User: One arginine stands out on this CHY-type domain-containing protein from Acidiferrobacter, sitting in a loop between both chains of an antibody Fv. How is it held?

The target, possibly one domain of the protein: MGHKVDFLCRACHYEERDLGVGCGRRPQPCLRLFRCDNCHSIGSTWVGAGGVPRCSLCYHDAITLLADDVMGVACPKCAAAGIFAHHREDVWE

The starting Fv: VH: EVQLQQSGPELVQPGASVKISCKTSGYDFTKHNVHWVKQSHGKSLEWIGGIFLIFDKISYKQSFKDKATLTVDKSSSTAYMELNSLTSEDSAVYYCATAGLLYWGQGTLVTVSA VL: DILLTQSPAILSVSPGERVSFSCRASQSVRINLHWFQQRINGSPRLLIEYATILQSGIPSRFSGSGSGTDFTLTINSVESEDIADYYCQQDYGFPETFGSGTKLEIK

The two are predicted to dock like this:
């Protein structure tokens, strides 16, 4: 079972809403949160489906995977503190 | 230290225009948004609009779209708001704020006639 | 526009008392609800962002709770310097909006 997450930065207004995180009914593939070091975006991407995980926006493989329960990271656009708002009631399979 | 210094108070006639400046220092002006907020005497705060410099975007609350014009001068790290066609309902204190409303200017009092 | 309704309009309490400020949104703003203090002749001051996150430099007697539509700011032991107006603000929906405010008075 997975859930939804928003990434929010109030300082510059960069947002990514309703990112999927977690696994469906099977142990893999799973959606993992990432920071892309090429296009400077936050997203989620499938991991465990074979192949190298890639940024879902620019398809580059220079991404940093984040913990499923991460609460915040520096905003990739402006470096101010950004937060993850986890909506665990919004499940997906 | 972050500072937002606004231009001084304005006493103006109905129908005139006024341009309020907001000079910033202590942070990278090009990275953070600048917001403008109106506060009429004895009343709550009202968001006018914002400049989202990372995205090269300006947004206005619909009721201010024909009243306010927001601009920036990146070379002087200064944001501006011009209010046109002033009426007594425009008399208020106007604030600039940045970094998600964390840092605020001191406010600029605009008084429209009488 | 998302309406933020603050109640009561005025709180009058004695020093050392616990006080709570209510903010209700007309639709869910998830956790995008922020609290501001404004002293007489002062600019607004951010106290709490995202419903619960206390800003650096704000005394620990301030706290926030809630999500969705119902939010609370609490001062667990009011001090005389807390005399101010208090506003909630949301930036979940467009346009951003502020509540009507609650004035805190000390008896």
């Amino acid at each position: 079972m997975g859930h939804k997450v928003d990434f929010l930065c109030r300082a510059c207004h960069y947002e990514e809403r309703d990112l999927g995180v977690g696994c469906g009914r099977r142990p893999q593939p799973c959606l993992r949160l990432f920071r892309c070091d090429n296009c400077h975006s936050i997203g989620s991407t499938w991991v465990g489906a074979g192949g190298v995980p890639r940024c879902s926006l620019c398809y580059h493989d220079a991404i940093t995977l984040l913990a499923d329960d991460v609460m915040g990271v520096a905003c990739p656009k402006c470096a101010a503190a950004g937060i993850f708002a986890h909506h665990r009631e919004d499940v997906w399979e | 230290e972050v500072q937002l210094q606004q231009s001084g108070p304005e006493l103006v006639q109905p129908g005139a225009s006024v341009k309020i400046s907001c000079k910033t220092s202590g942070y990278d002006f090009t990275k953070h948004n600048v917001h403008w907020v109106k506060q009429s005497h004895g009343k709550s705060l009202e968001w006018i609009g914002g400049i989202f410099l990372i995205f090269d975007k300006i947004s206005y609350k619909q009721s201010f779209k024909d009243k306010a014009t927001l601009t920036v001068d990146k070379s002087s790290s200064t944001a501006y708001m011009e209010l046109n066609s002033l009426t007594s309902e425009d008399s208020a204190v106007y604030y600039c704020a940045t970094a998600g409303l964390l840092y605020w200017g001191q406010g600029t009092l605009v008084t429209v006639s009488a | 526009d998302i309406l933020l309704t603050q109640s009561p309009a005025i709180l009058s309490v004695s020093p050392g008392e616990r006080v709570s400020f209510s903010c209700r949104a007309s639709q869910s703003v998830r956790i995008n609800l922020h609290w501001f203090q404004q002293r007489i002749n002062g600019s607004p001051r951010l106290l709490i962002e995202y419903a619960t996150i206390l800003q650096s430099g704000i005394p620990s007697r301030f706290s926030g709770s809630g999500s969705g539509t119902d939010f609370t700011l609490t001062i667990n032991s009011v001090e005389s310097e807390d005399i101010a107006d208090y506003y909630c603000q949301q930036d979940y929906g467009f346009p951003e909006t502020f509540g009507s405010g609650t004035k805190l008075e000390i008896k």

Reply: Target Arg10 forms salt bridges with light Glu49 and Asp91, and hydrogen bonds with light His34 and Gln89 and heavy Asn33 and Gly100. Numbering is sequential along each chain, not by an antibody scheme. All structures and outcomes here are computed predictions, with nothing measured in an assay.

User: What does light Arg30→Tyr, in CDR-L1, do?

Reply: It is predicted to weaken binding greatly. Light Arg30 forms salt bridges with target Asp6, Asp18 and Asp90 and a hydrogen bond with His87. The mutant has no reliable pose, plausibly because neutral tyrosine cannot balance that acidic patch.

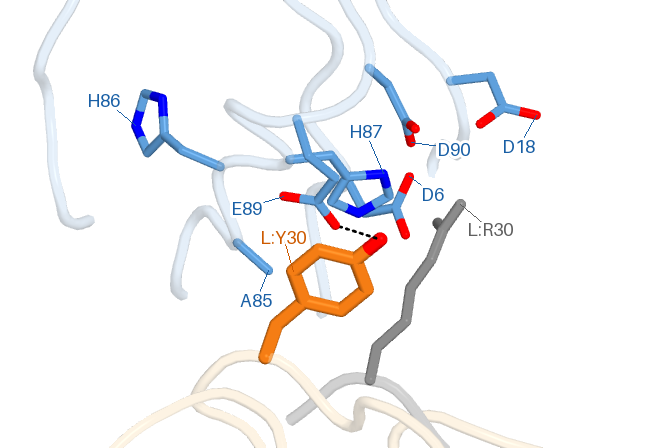
Light Arg30→Tyr near target Asp6, Asp18, His87 and Asp90, with the old side chain gray, the new one orange and target residues blue. Throughout, dashed lines are the polar contacts of just the one model drawn; a bond that most other predictions lack is treated as absent in the text.

User: And light Ile31→Thr + Glu49→Pro?

Reply: That pair is far inferior by the score, with no dependable placement. Light Ile31 rests on target Ala85, while framework Glu49 pairs with target Arg10. Proline removes that charge and could distort the backbone, but neither swap is tested alone.

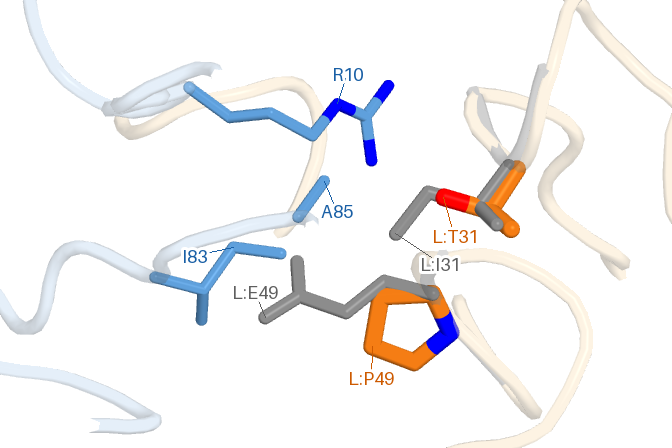
Light Ile31→Thr + Glu49→Pro laid onto the earlier pose, near target Arg10, Ile83 and Ala85.

User: How about heavy Gly100→Ser, in CDR-H3?

Reply: The mutant is predicted to bind much worse, and its position is uncertain. Heavy Gly100 uses its backbone to hydrogen-bond with target Arg10. Even a small side chain may crowd that approach or disfavor a bend that glycine allows.

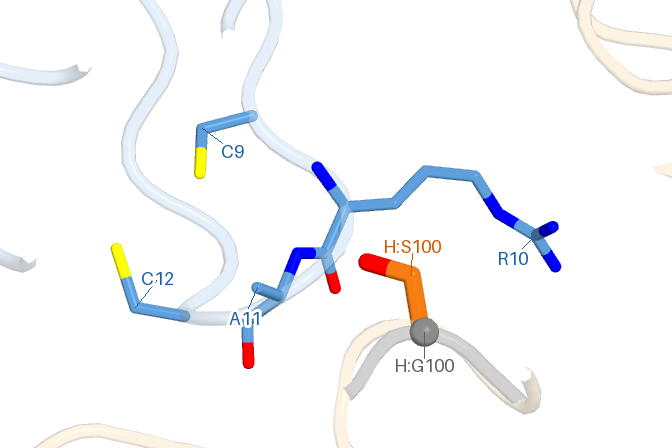
Heavy Gly100→Ser laid onto the earlier pose, beside target Arg10 and Ala11.

User: What about heavy Gly100→Leu?

Reply: Leucine is also predicted to weaken binding sharply. No trustworthy complex emerges in which it trades the backbone bonds to target Arg10 for hydrophobic contact. Its branched bulk probably lacks room.

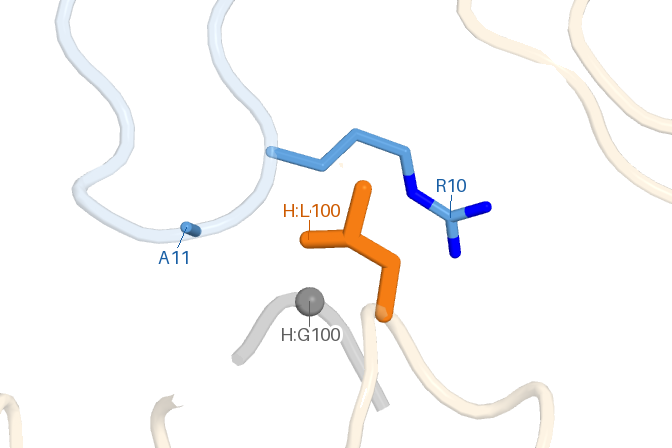
Heavy Gly100→Leu with target Arg10 and Ala11.

User: What happens with heavy Asn33→Tyr + Ala99→Gly?

Reply: By the score it is far inferior, without a settled pose. Heavy Asn33, in CDR-H1, hydrogen-bonds to the backbone of target Arg10 and Ala11, which heavy Ala99 only grazes. A ring might obstruct those bonds, or glycine might loosen CDR-H3.

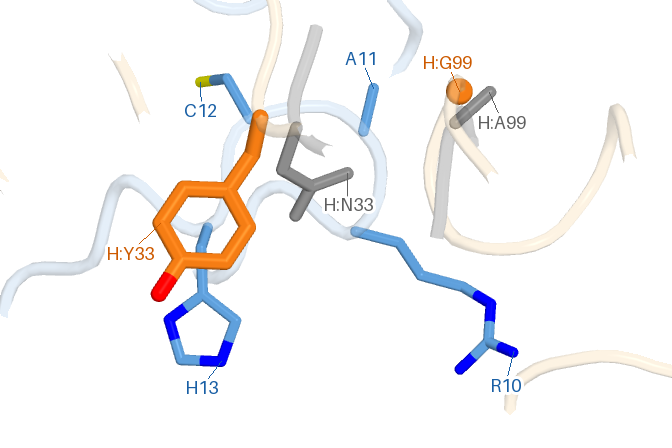
Heavy Asn33→Tyr + Ala99→Gly near target Arg10, Ala11 and His13.

User: And heavy Gly100→Met?

Reply: This one is predicted to bind far worse and has no convincing fit. Methionine is flexible, yet fares like serine and leucine. That suggests the close backbone approach to target Arg10 suits a residue with no side chain.

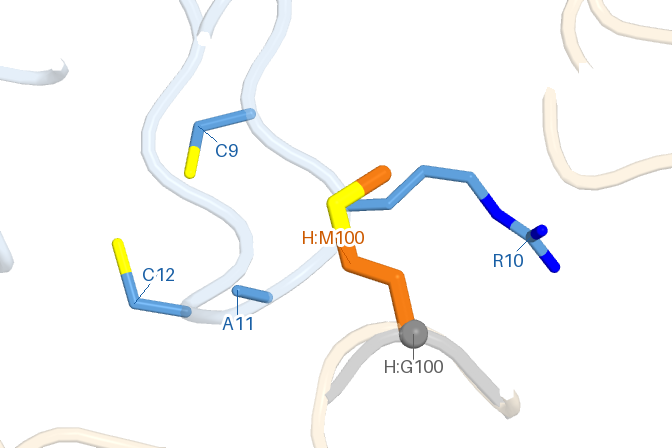
Heavy Gly100→Met overlaid on the earlier pose, by target Cys9 through Cys12.

User: What does light Tyr50→Trp + Asp91→Glu give?

Reply: A large predicted weakening of binding, with the pose left unresolved. Light Tyr50, in CDR-L2, lies against target Leu8, Arg10 and Ile83, and light Asp91, in CDR-L3, pairs with that arginine. Both swaps keep the chemistry but add size, so either could upset the fit.

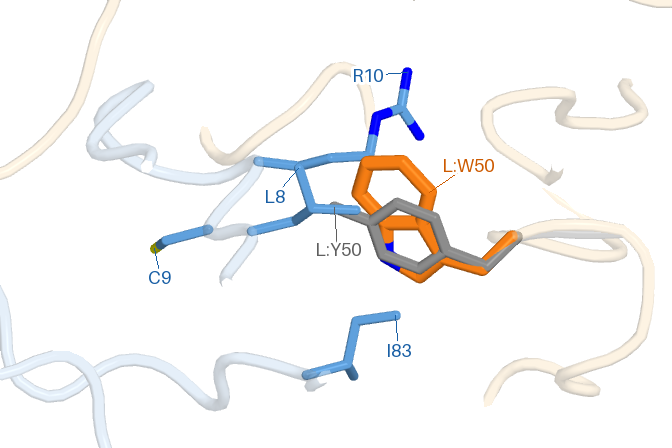
Light Tyr50→Trp laid onto the earlier pose, near target Leu8, Arg10 and Ile83.

User: How does light Tyr92→Gln fare?

Reply: It is much inferior by the score and cannot be placed reliably. Light Tyr92 leans on target Arg17 and hydrogen-bonds to it through the backbone. Glutamine could still offer that backbone, so the missing ring is the likelier cause.

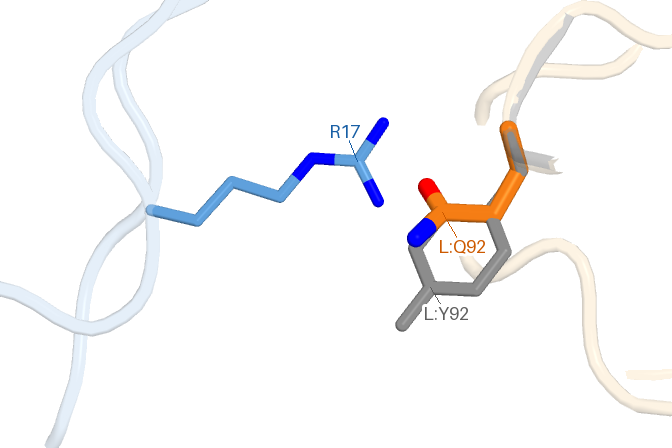
Light Tyr92→Gln overlaid on the earlier pose, beside target Arg17.

User: And heavy His32→Phe + light Tyr92→Arg?

Reply: Together they are predicted to weaken binding severely, leaving no credible pose. Heavy His32 touches target Ala11 and Cys78, and phenylalanine removes its polar atoms. Light Arg92 again lacks the ring and could repel target Arg17, though the effects cannot be separated.

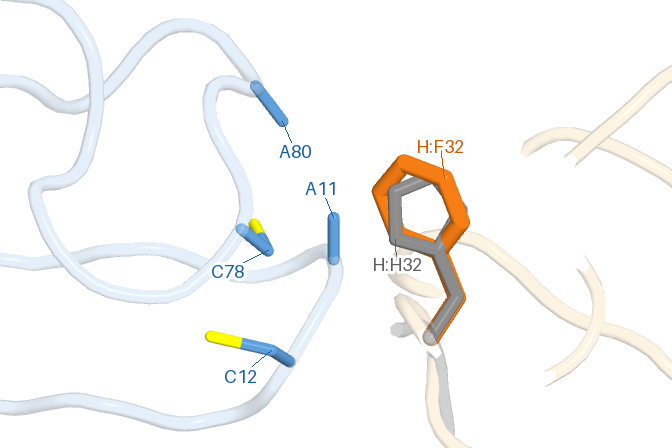
Heavy His32→Phe laid onto the earlier pose, near target Ala11 and Cys78.

User: What about light Asn32→Asp + Tyr50→Trp?

Reply: This mutant is predicted to bind better, and it becomes the running best. Light Asn32 only brushes target Leu8 and Arg17, whereas aspartate forms a salt bridge with Arg17. Light Trp50 keeps the contacts with target Leu8, Arg10 and Ile83. Heavy Ile54 gains contact with target Cys12, while light Arg30 lets go of target His87 and light Tyr92 loses its backbone bond.

The new charge pair is a plausible contributor, but it is not isolated. Since tryptophan fits here, light Asp91→Glu looks the likelier problem in the earlier pair.

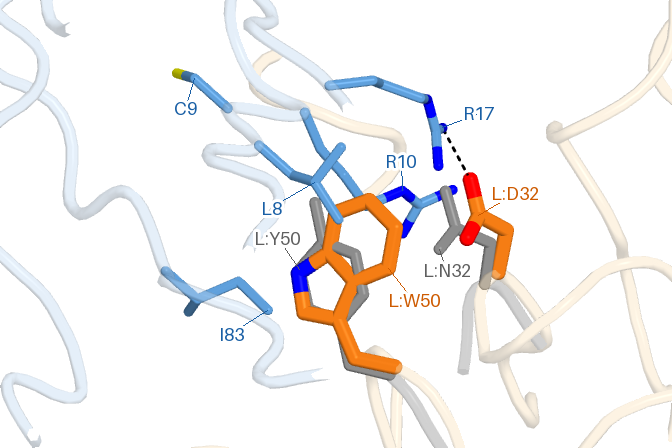
Light Asn32→Asp + Tyr50→Trp with target Leu8, Arg10, Arg17 and Ile83.

User: On that design, what does heavy Phe55→Ile + Gly100→Glu do?

Reply: It is far inferior to the running best by the score, and its pose is unreliable. Heavy Phe55, in CDR-H2, covers target His13 and Tyr14, and isoleucine offers no flat ring. Glutamate might seem a match for target Arg10, but it occupies a position where every side chain tried has fared poorly.

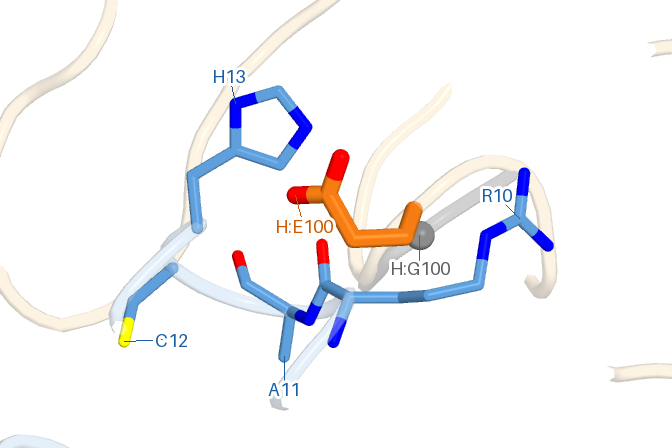
Heavy Gly100→Glu laid onto the earlier pose, near target Arg10, Ala11 and His13.

User: And heavy Asn33→Ser + light Val29→Ile?

Reply: The pair is predicted to strengthen binding, so both swaps join the running best. Heavy Ser33 keeps the main-chain bond with target Ala11 and adds a second hydrogen bond to that residue's backbone, although heavy Ile54 slips off target Cys12. A short hydroxyl seems suited to this close approach. Light residue 29 has no lasting target contact before or after, but could contribute by shaping CDR-L1.

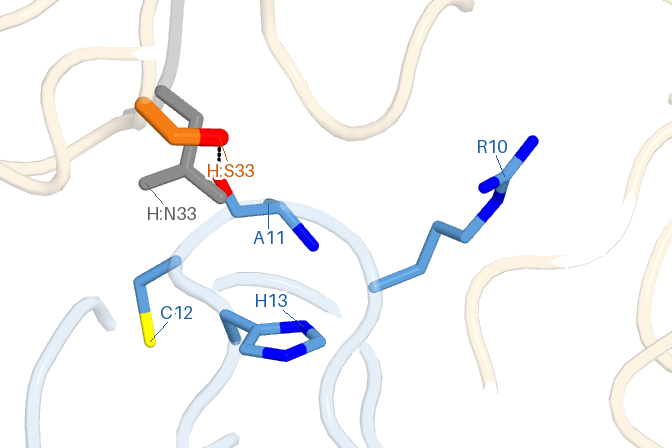
Heavy Asn33→Ser beside target Arg10, Ala11 and Cys12.

User: How does heavy Phe55→Lys compare?

Reply: It is predicted to bind worse. Lysine still touches target His13 and adds a hydrogen bond to its backbone, and heavy Ile54 regains target Cys12. However, contact with target Tyr14 disappears, suggesting that a ring spanning both aromatic residues is worth more than the new bond.

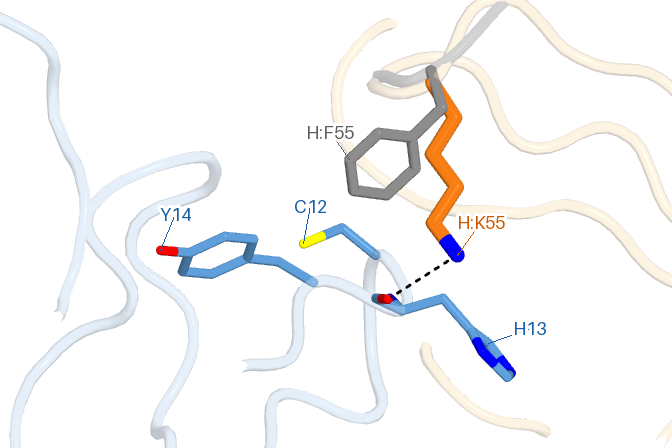
Heavy Phe55→Lys with target His13 and Tyr14.

User: What about light Pro95→Val, in CDR-L3?

Reply: The mutant is superior by the score and takes over as the running best. Neither proline nor valine holds a steady contact with the target. Elsewhere, the backbone of light Gly93 gains a hydrogen bond to target His13, and heavy Ile54 meets target Cys12. Removing proline's constraint may let the loop settle more favorably.

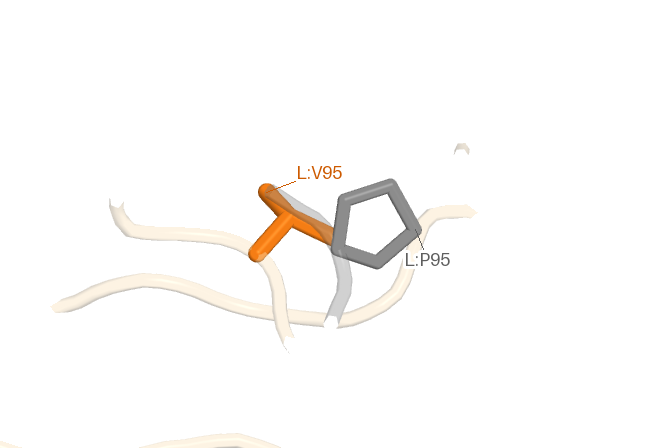
Light Pro95→Val, with no target residue close enough to be drawn.

User: And heavy Phe52→Met + light Phe94→Val?

Reply: These swaps are predicted to weaken binding. Both phenylalanines rest against target His13, and while methionine keeps that contact, valine does not. Light Glu96 gains a hydrogen bond to the histidine, but light Gly93 and heavy Phe55 lose their hold on it, and heavy Ile54 leaves target Cys12. Removing two rings appears to loosen the whole cluster.

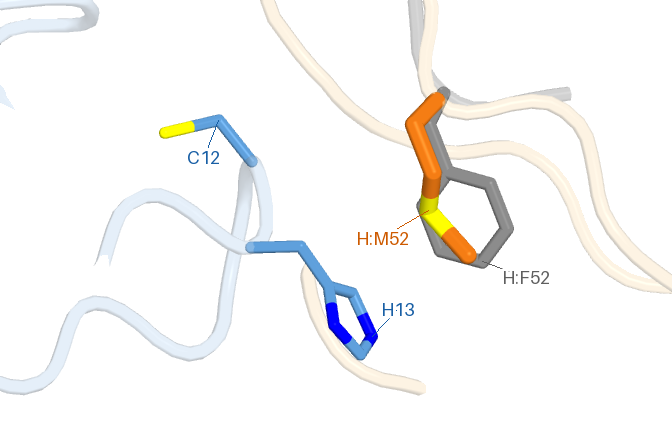
Heavy Phe52→Met near target Cys12 and His13.

User: What comes of heavy His32→Ser + Ile54→Trp?

Reply: The result is inferior by the score. Heavy Ser32 exchanges packing on target Ala11 and Cys78 for a hydrogen bond to the Ala11 backbone. Heavy Trp54 keeps isoleucine's contact with target Lys77 but misses Cys12. Light Glu49 also loses its salt bridge to target Arg10. The new bond seemingly cannot repay these losses.

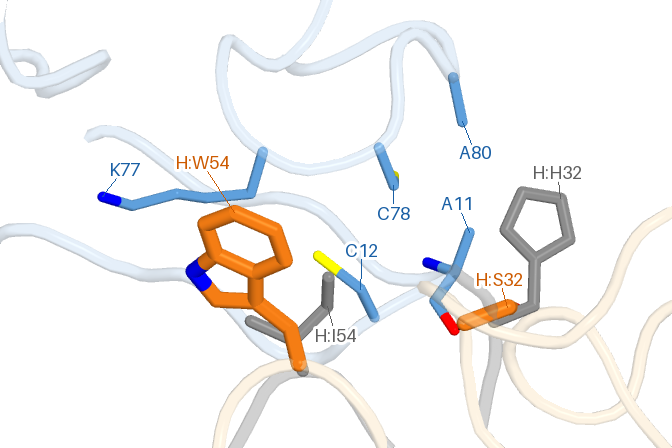
Heavy His32→Ser + Ile54→Trp near target Ala11, Cys12, Lys77 and Cys78.

User: How about light Arg30→Tyr + Phe94→Tyr?

Reply: That mutant is predicted to bind much worse. Light Tyr30 hydrogen-bonds to target Asp6 and His87 and touches Ala85, but the salt bridges to Asp6 and Asp18 are gone. Light Ile31 also leaves target Ala85, while light Tyr94 stays on target His13. Since light Arg30→Tyr also fares badly alone, the lost charge is the main suspect.

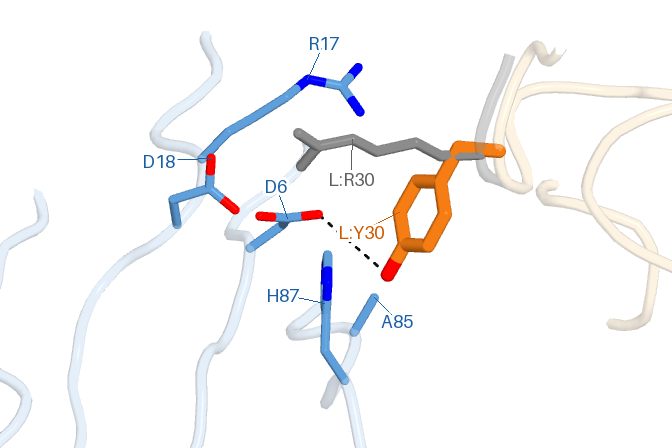
Light Arg30→Tyr with target Asp6, Asp18, Ala85 and His87.

User: And heavy Lys31→Asn + light Phe94→Thr?

Reply: Binding is predicted to weaken. Heavy Asn31 touches target Cys78 just as lysine does. Light Thr94 loses contact with target His13, and the bond from light Gly93 goes too. This echoes valine at light 94 and points to the missing ring, though neither replacement is tested alone.

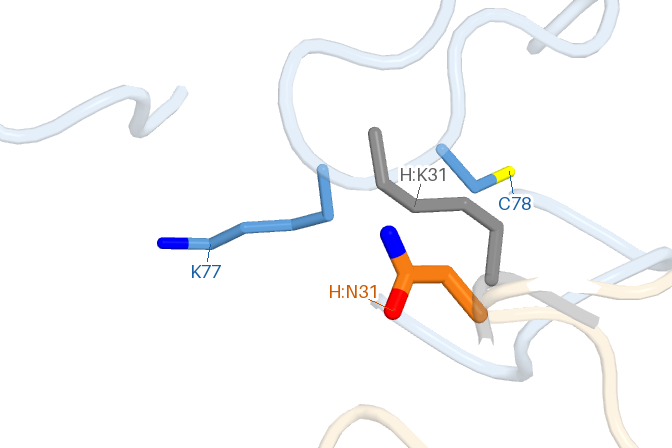
Heavy Lys31→Asn near target Lys77 and Cys78.

User: Which design comes out best overall?

Reply: The one carrying heavy Asn33→Ser and light Val29→Ile + Asn32→Asp + Tyr50→Trp + Pro95→Val. It is predicted to bind far better than the start, and its interface is modelled with confidence.

Its sequence: VH: EVQLQQSGPELVQPGASVKISCKTSGYDFTKHSVHWVKQSHGKSLEWIGGIFLIFDKISYKQSFKDKATLTVDKSSSTAYMELNSLTSEDSAVYYCATAGLLYWGQGTLVTVSA VL: DILLTQSPAILSVSPGERVSFSCRASQSIRIDLHWFQQRINGSPRLLIEWATILQSGIPSRFSGSGSGTDFTLTINSVESEDIADYYCQQDYGFVETFGSGTKLEIK

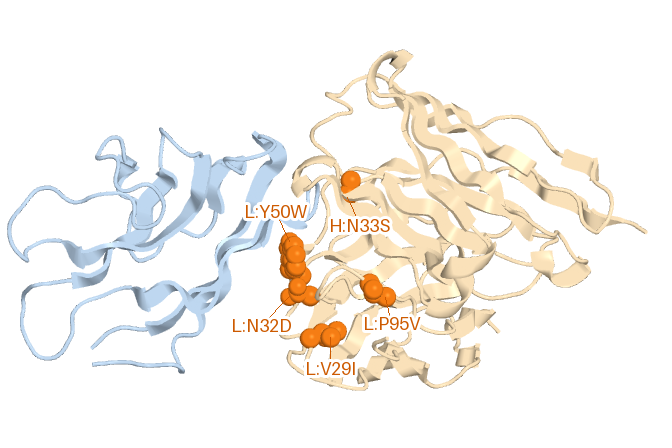
The whole final complex, with the target pale blue, the binder pale orange and side chains that differ from the start as orange spheres.

User: So what does this target want from a binder?

Reply: The predictions favor a snug, acidic pocket for target Arg10, made of light Glu49 and Asp91, polar light His34 and Gln89, and glycine at heavy 100. A ring at light 50 covers target Leu8, Arg10 and Ile83, and a small polar residue at heavy 33 meets the target Ala11 backbone.

They also favor matched charges, with light Arg30 facing target Asp6 and Asp18, and light Asp32 facing target Arg17 beside the ring of light Tyr92. Target His13 appears to want aromatic neighbors at heavy 52, heavy 55 and light 94, with valine preferred over proline at light 95. Heavy His32 and Ile54 supply packing around target Cys12, Lys77 and Cys78.

The predictions argue against adding a side chain at heavy 100, neutralizing light 30, disturbing the acids around target Arg10, or trading interface rings for smaller or polar side chains, even when a hydrogen bond is gained.